The target was a putative gamma-glutamylcyclotransferase from bacteria, possibly one domain of a larger protein, and the binder was a nanobody.

Target sequence: MADIFTYGSLMYTPVWNTVASGGYKKSFATLENYVRRAVINQEYPVVLPQKNSVGVKGVVYFAVNQTDIRRLDEFEGIYYIRKREPVILENMKTIHAEVYILNDIYSAIASDEEWDQSHFEKSGITIFLTNYNGFSR

Starting nanobody: QVQLQESGGGLVQAGGSLRLSCAVSGITISRFDMYWYRQAPGKQRELVAIIFINGNTIYADSAKGRFTISRDNTKNTVYLQMDNLKPEDTAVYYCNAATRYEAYWGQGTQVTVSS

Folding the sequences together gives this model.
């Protein structure tokens, strides 16, 4: 089991439910020393290390089971690696959650633009789910 | 079976030019982002250039203004034109085809730039 910090498409229930089958408690959290960037030509983001940043706001899912972690790894694909990082909860406590970080070999897919979360909520979710082939258990 | 075969490497004097080719079989490159990487002895593999599915390109700082990536989808082939070569460009150059879920690598071609 691990706590999973999400900062992009997996923050949204329609996306999460296409990947994970378990029910998990969740909370808002902040990932410090990273910035969130749009992936070139895509509706989803990545995070990159950046010292002294304001941090990345996201959602942590608690105690995610191994079966669903494997499904999340498959969903995220080869552009990401899963790394254990400190995240700060709303009550200011720090926990260590696992975060899907941009794989360095593919670092150039990150644009210089911040990910447009409002666009994703309005229309990007539909585009994303249309292009996603579903998840085989 | 997927194969990426690089060619066009060799020995060249500083200031010279080479054109690398990556002939691809088993996949259709029009559905992939295409990459050139290089690796010098004792160093980590580093990006040189990308050409995305939509035709947009990105270059590493070391390659900007000297190298040009292109693709020919009808020949299923990707190219790297390397001009004004420098000794620090000496490396094995690798072609890579990738999507979010799959990646394929060539075996590489040696480029050696003499001073």

The site spanned the target's Ile40, Asn41 and Tyr44, a stretch from Glu74 to Tyr80, and a largely hydrophobic patch at Ile105, Tyr106, Ala108 and Ile109. Numbering runs sequentially along each chain, without an antibody scheme. All structures and outcomes here were computed, and none was measured in an assay. Each round made substitutions in the parent, the best nanobody up to that point.

## Round 1: positions 58 and 101

With phenylalanine in place of Ile58 and arginine in place of Tyr101, predicted affinity fell sharply. Ile58, in CDR2, had only grazed the target's Ile40 and Ala108. Tyr101, in CDR3, had rested against the target's Phe75 and Gly77 and hydrogen-bonded to the Phe75 backbone. The variant could not be placed reliably. Losing the tyrosine ring was a plausible cause, but the two changes were not separated.

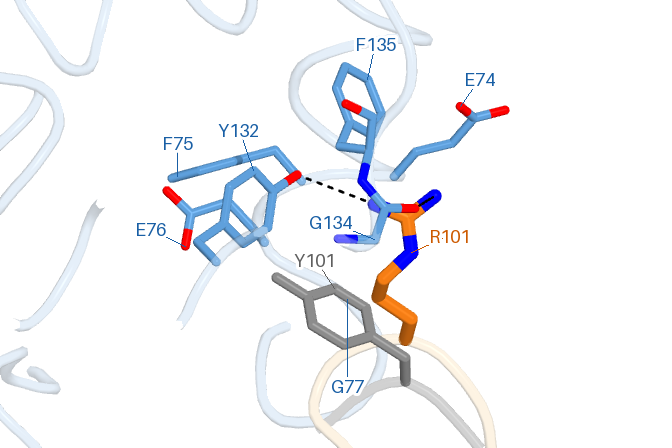
Arginine in place of Tyr101 near the target's Phe75 and Gly77, with the old side chain gray, the new one orange and target residues blue. These views use one predicted model apiece and draw its polar contacts as dashes; the text follows the consensus of the predictions, so the two can differ.

## Round 2: positions 54 and 98

Lysines in place of Asn54 and Ala98 gave a much poorer predicted binder. Asn54, in CDR2, had hydrogen-bonded to the target's Asn41, while Ala98, in CDR3, had sat against the target's Tyr106. No dependable binding geometry emerged. A long, charged side chain may not have fitted where a methyl group met a ring, though either lysine could have been responsible.

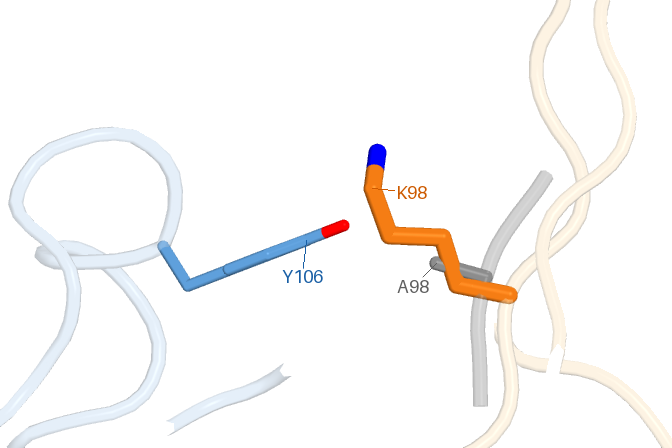
Lysine in place of Ala98, beside the target's Tyr106.

## Round 3: position 33

Valine in place of Asp33 came out behind in the prediction. Both side chains at this CDR1 position only brushed the target's Tyr79, so the contacts did not explain the loss.

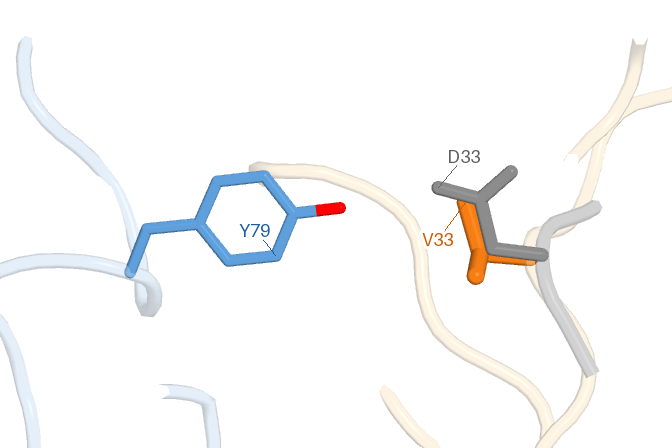
Valine in place of Asp33, near the target's Tyr79.

## Round 4: positions 102 and 103

Isoleucine in place of Glu102, together with glycine in place of Ala103, had a positive predicted effect, and the variant became the parent. Before and after, both CDR3 positions lay at the fringe of the target's Ile78, with 103 also near Tyr106. The binder's Arg100 even lost its hydrogen bond to the target's Phe75 backbone. Removing a negative charge near an acidic site, or giving the loop more freedom, might have helped, but neither substitution could be credited alone.

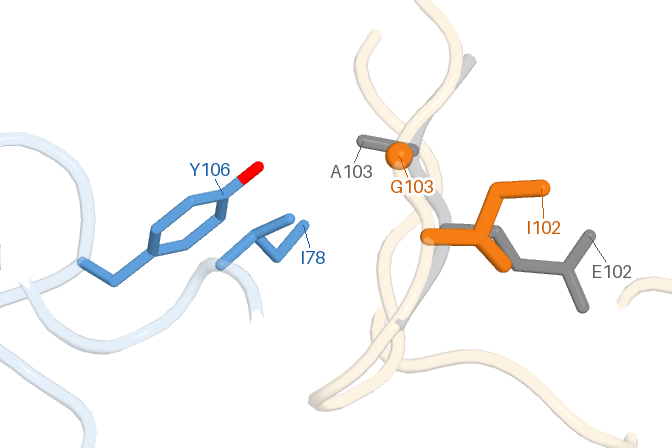
Isoleucine in place of Glu102 and glycine in place of Ala103, with the target's Ile78 and Tyr106.

## Round 5: position 100

Isoleucine in place of Arg100 was predicted to destabilize the complex severely. This CDR3 arginine had lain against the target's Tyr44, Glu76 and Tyr79, formed a salt bridge with Glu76 and hydrogen-bonded to its backbone. Its own backbone had bonded to that of the target's Ile78. The variant found no convincing position on the target, probably because isoleucine lacked both the reach and the charge to engage Glu76.

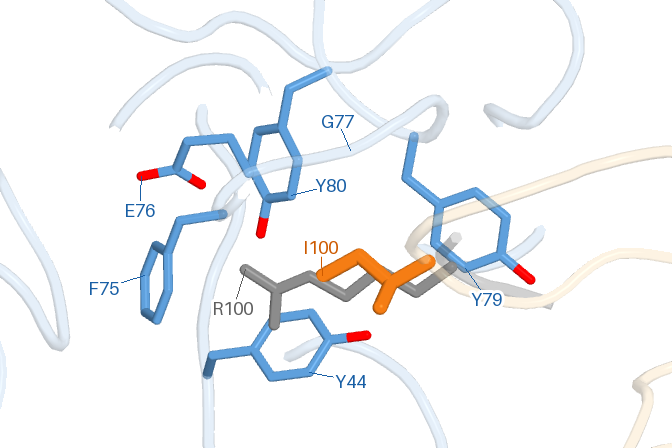
Isoleucine in place of Arg100, among the target's Tyr44, Glu76 and Tyr79.

## Round 6: positions 96 and 100

Predicted affinity dropped steeply with valine in place of Asn96 and leucine in place of Arg100, and the modelled placement was uncertain. Asn96, in CDR3, had made only marginal contact with the target's Tyr106. Leucine, like isoleucine, could offer no salt bridge, making it the likelier cause, although it was not tested alone.

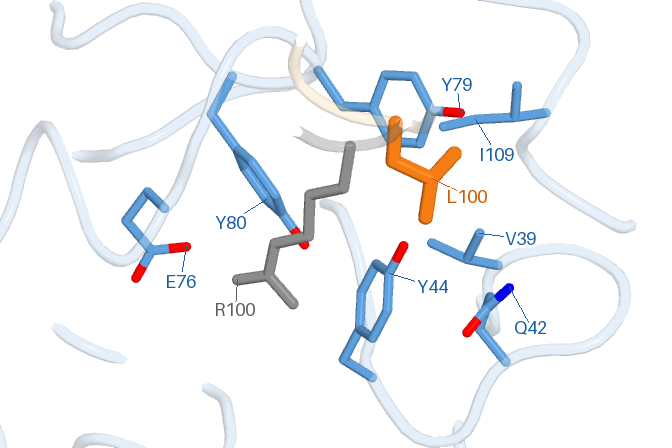
Leucine in place of Arg100, laid onto the parent's pose near the target's Tyr44, Glu76 and Tyr79.

## Round 7: position 102

Arginine in place of Ile102 made a better predicted binder and was carried forward. Like isoleucine, it merely skimmed the target's Ile78. Elsewhere, the binder's Asn54 lost its hydrogen bond to the target's Asn41, while the new parent again showed the bond from Arg100 to the Phe75 backbone. No new contact at 102 accounted for the gain. Longer-range attraction to the target's Glu74 and Glu76 was one possibility, consistent with the progression from negative to neutral to positive charge here.

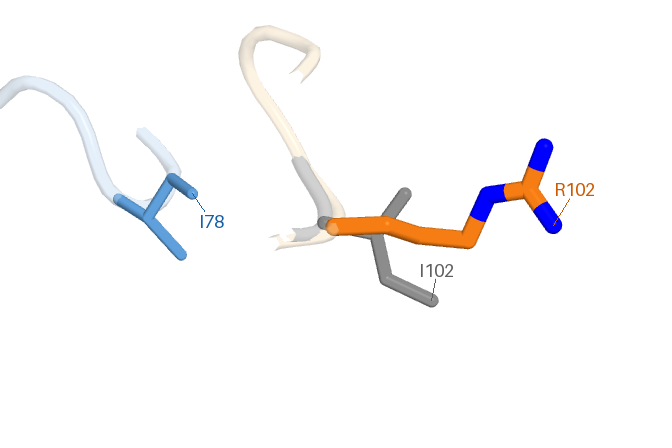
Arginine in place of Ile102, near the target's Ile78.

## Round 8: position 100

Asparagine in place of Arg100 had a strongly negative predicted effect and left no trustworthy model of the complex. An amide can donate hydrogen bonds, but this one was short and neutral. Polarity alone apparently could not replace arginine's reach along the target's tyrosines or its pairing with Glu76.

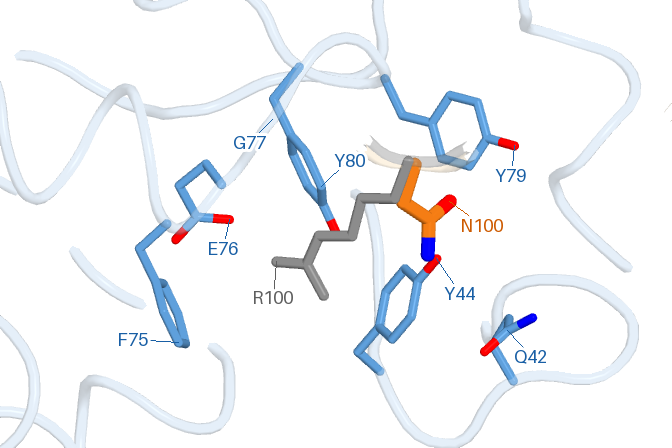
Asparagine in place of Arg100, laid onto the parent's pose beside the target's Tyr44, Glu76 and Tyr79.

## Round 9: positions 96 and 101

A variant with methionine in place of Asn96 and glutamate in place of Tyr101 came out far behind in the prediction. Its binding mode was unresolved. Glutamate removed the ring that had covered the target's Phe75 and Gly77 and brought negative charge toward Glu74 and Glu76. Methionine might also have crowded the target's Tyr106, so the blame could not be assigned.

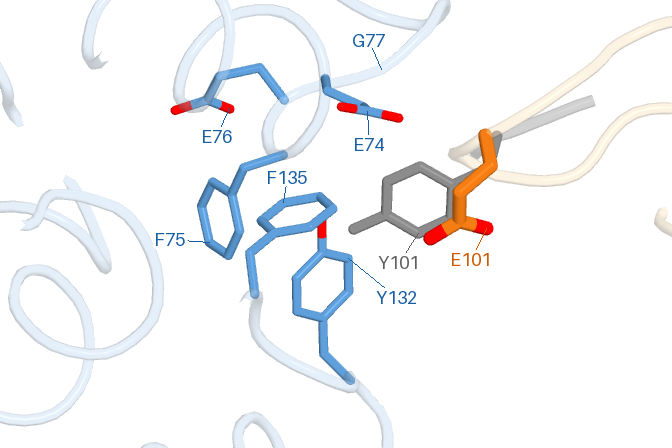
Glutamate in place of Tyr101, with the target's Glu74, Phe75, Glu76 and Gly77.

## Round 10: positions 98 and 100

Methionine in place of Ala98 and glycine in place of Arg100 greatly lowered predicted affinity, and no reliable complex was obtained. Glycine left no side chain to meet the target's Tyr44, Glu76 and Tyr79, while methionine added bulk where alanine had met Tyr106. The missing arginine could have sufficed, so little was learned about position 98.

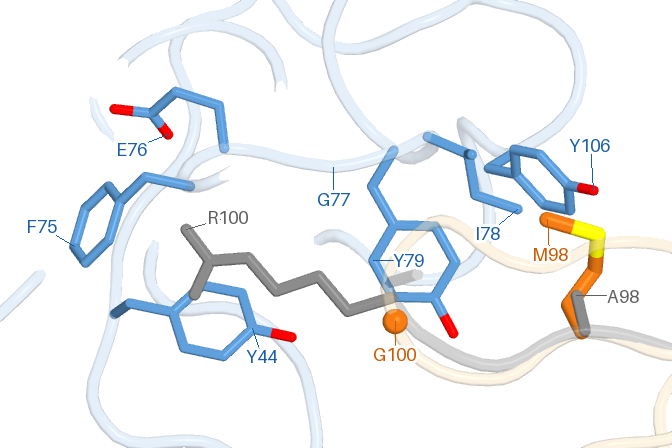
Methionine in place of Ala98 and glycine in place of Arg100, laid onto the parent's pose near the target's Glu76, Tyr79 and Tyr106.

## Round 11: positions 52 and 100

Tyrosine in place of Phe52 and lysine in place of Arg100 produced a far poorer predicted binder. In CDR2, the tyrosine preserved phenylalanine's contact with the target's Ile40. Lysine kept the backbone hydrogen bonds and the packing against the target's Tyr44 and Tyr79, and also reached Tyr132, but lost the salt bridge and packing with Glu76. This suggested that arginine's broad, flat guanidinium group mattered beyond its charge, though the added hydroxyl at 52 might have contributed.

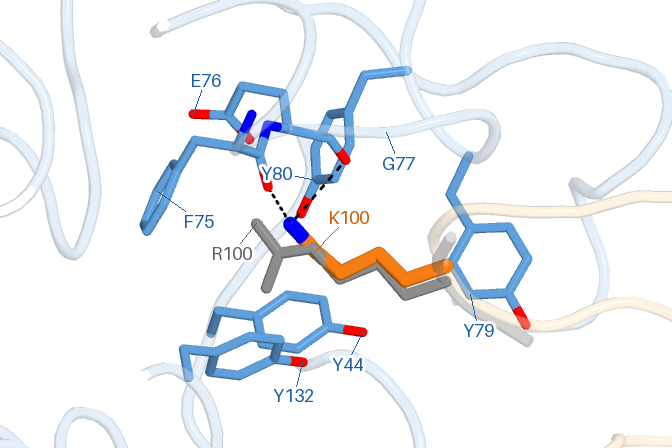
Lysine in place of Arg100, among the target's Tyr44, Glu76, Tyr79 and Tyr132.

## Round 12: position 103

Valine in place of Gly103 was predicted to destabilize the complex greatly, and its placement was doubtful. Glycine had only lightly met the target's Ile78 and Tyr106, as had alanine before it. A branched side chain may have crowded these residues or distorted CDR3. Few contacts evidently did not guarantee spare room.

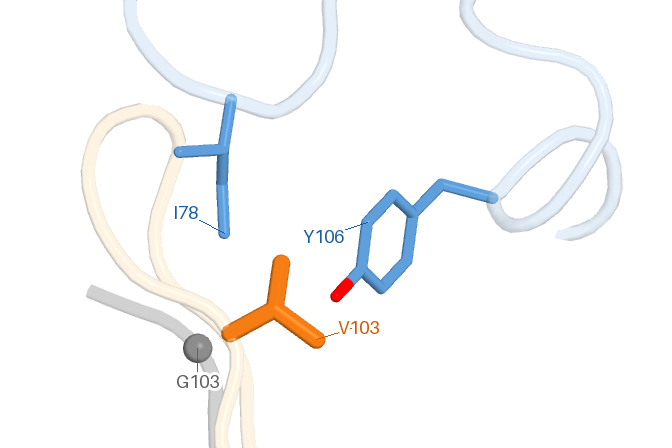
Valine in place of Gly103, laid onto the parent's pose near the target's Ile78 and Tyr106.

## Round 13: position 50

With leucine in place of Ile50, predicted affinity rose, and this variant became the parent. The CDR2 isoleucine had sat against the target's Ala108 at the start but by now only grazed it, as did leucine. Moving the branch point may have eased local packing, but the contacts showed no clear reason for the gain.

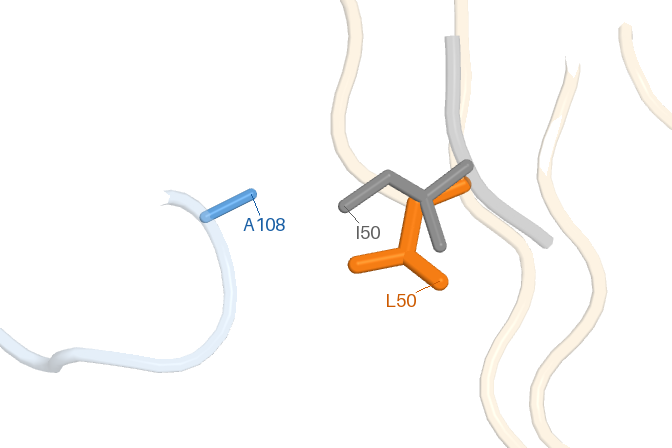
Leucine in place of Ile50, near the target's Ala108.

## Round 14: positions 100 and 103

The predicted effect of asparagine in place of Arg100 with phenylalanine in place of Gly103 was strongly negative. No credible arrangement was found. Asparagine had already been damaging alone, and a large ring beside the target's Ile78 and Tyr106 did not compensate.

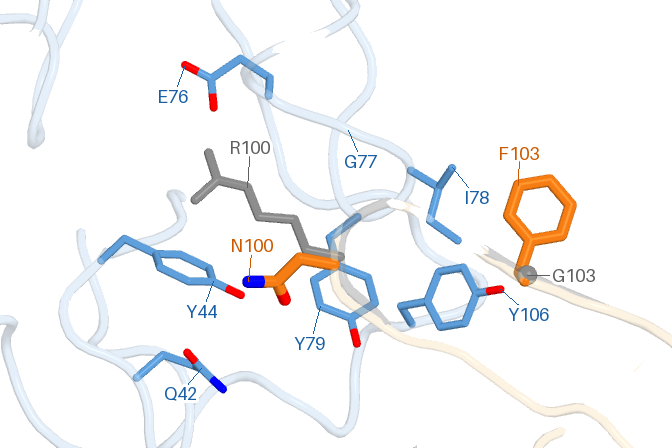
Asparagine in place of Arg100 and phenylalanine in place of Gly103, laid onto the parent's pose near the target's Glu76, Ile78 and Tyr106.

## Round 15: position 100

Alanine in place of Arg100 finished far behind the parent in the prediction. It retained the backbone-to-backbone hydrogen bond with the target's Ile78 and contact with Tyr79, but lost all interaction with Tyr44, Phe75 and Glu76. The arginine's value therefore seemed to lie largely in the outer part of its side chain.

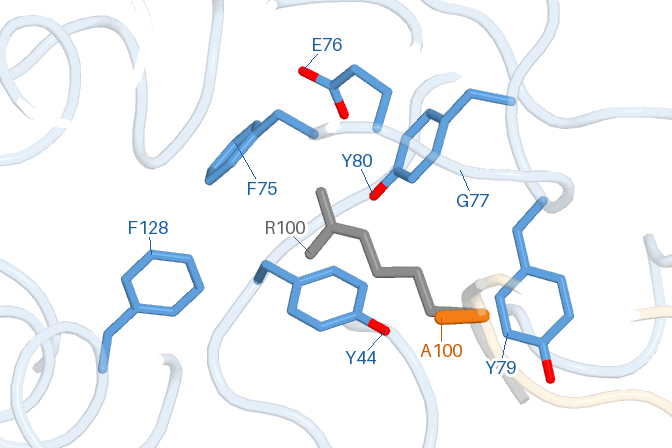
Alanine in place of Arg100, with the target's Tyr44, Phe75, Glu76 and Tyr79.

## Round 16: positions 99 and 100

Proline in place of Thr99 and valine in place of Arg100 sent predicted affinity down sharply, leaving the complex poorly defined. Thr99, in CDR3, had just brushed the target's Ile78 and Tyr79. Proline could have strained the loop, but valine's inability to pair with the target's Glu76 was already a likely explanation.

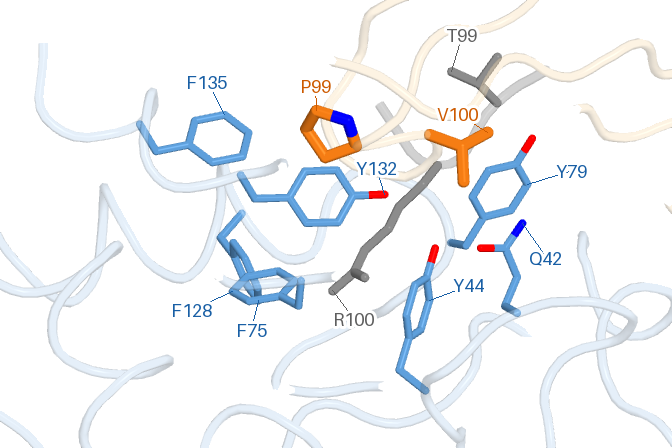
Proline in place of Thr99 and valine in place of Arg100, near the target's Tyr44, Phe75 and Tyr79.

## Round 17: position 54

Aspartate in place of Asn54 left predicted affinity essentially unchanged, and the parent was kept. The asparagine had been making only slight contact with the target's Asn41, whereas aspartate formed a hydrogen bond to it. The cost of stripping water from a charged group may have offset that bond.

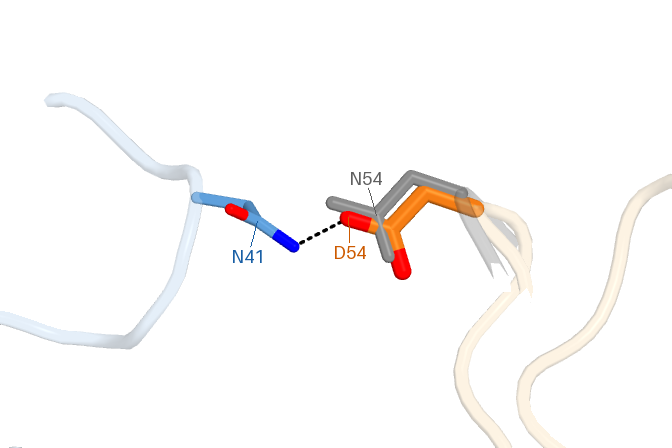
Aspartate in place of Asn54, beside the target's Asn41.

## What the predictions favored

The best design carried leucine in place of Ile50, arginine in place of Glu102 and glycine in place of Ala103. It was a far better predicted binder than the starting nanobody, with a confidently modelled interface.

Final nanobody: QVQLQESGGGLVQAGGSLRLSCAVSGITISRFDMYWYRQAPGKQRELVALIFINGNTIYADSAKGRFTISRDNTKNTVYLQMDNLKPEDTAVYYCNAATRYRGYWGQGTQVTVSS

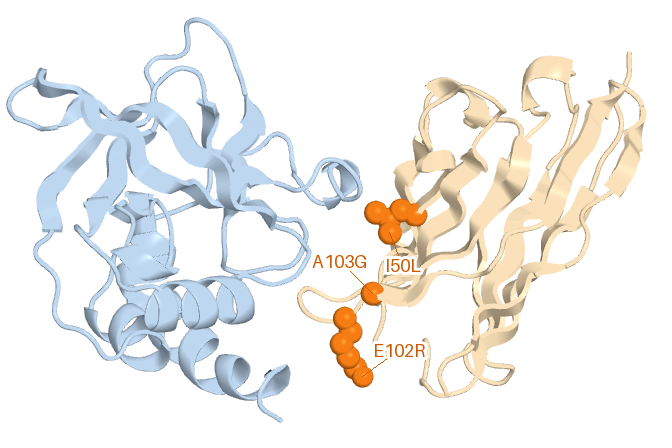
The final complex, with the target pale blue, the binder pale orange and side chains differing from the start as orange spheres.

Above all, the predictions favored arginine at binder position 100, long enough to lie along the target's Tyr44 and Tyr79 and shaped to pair with Glu76. Every variant lacking it fared far worse, including one with lysine. Tyr101 supplied a ring against the target's Phe75 and Gly77, and Ala98 a small group against Tyr106, though both were changed only alongside other positions.

Aromatic residues carried the rest of the interface: the binder's Phe52 against the target's Ile40, Tyr35 against Tyr106, and framework Tyr37 and Trp105 against Ile105, with Tyr37 also bonding to its backbone. The last three were never varied.

The gains came at the margins, where the predictions favored leucine at 50, arginine at 102 and a very small residue at 103. They argued against valine at 33 or 103 and, less conclusively, against charged residues at 101 or bulk at 98, and they gave no reward for a hydrogen bond from position 54.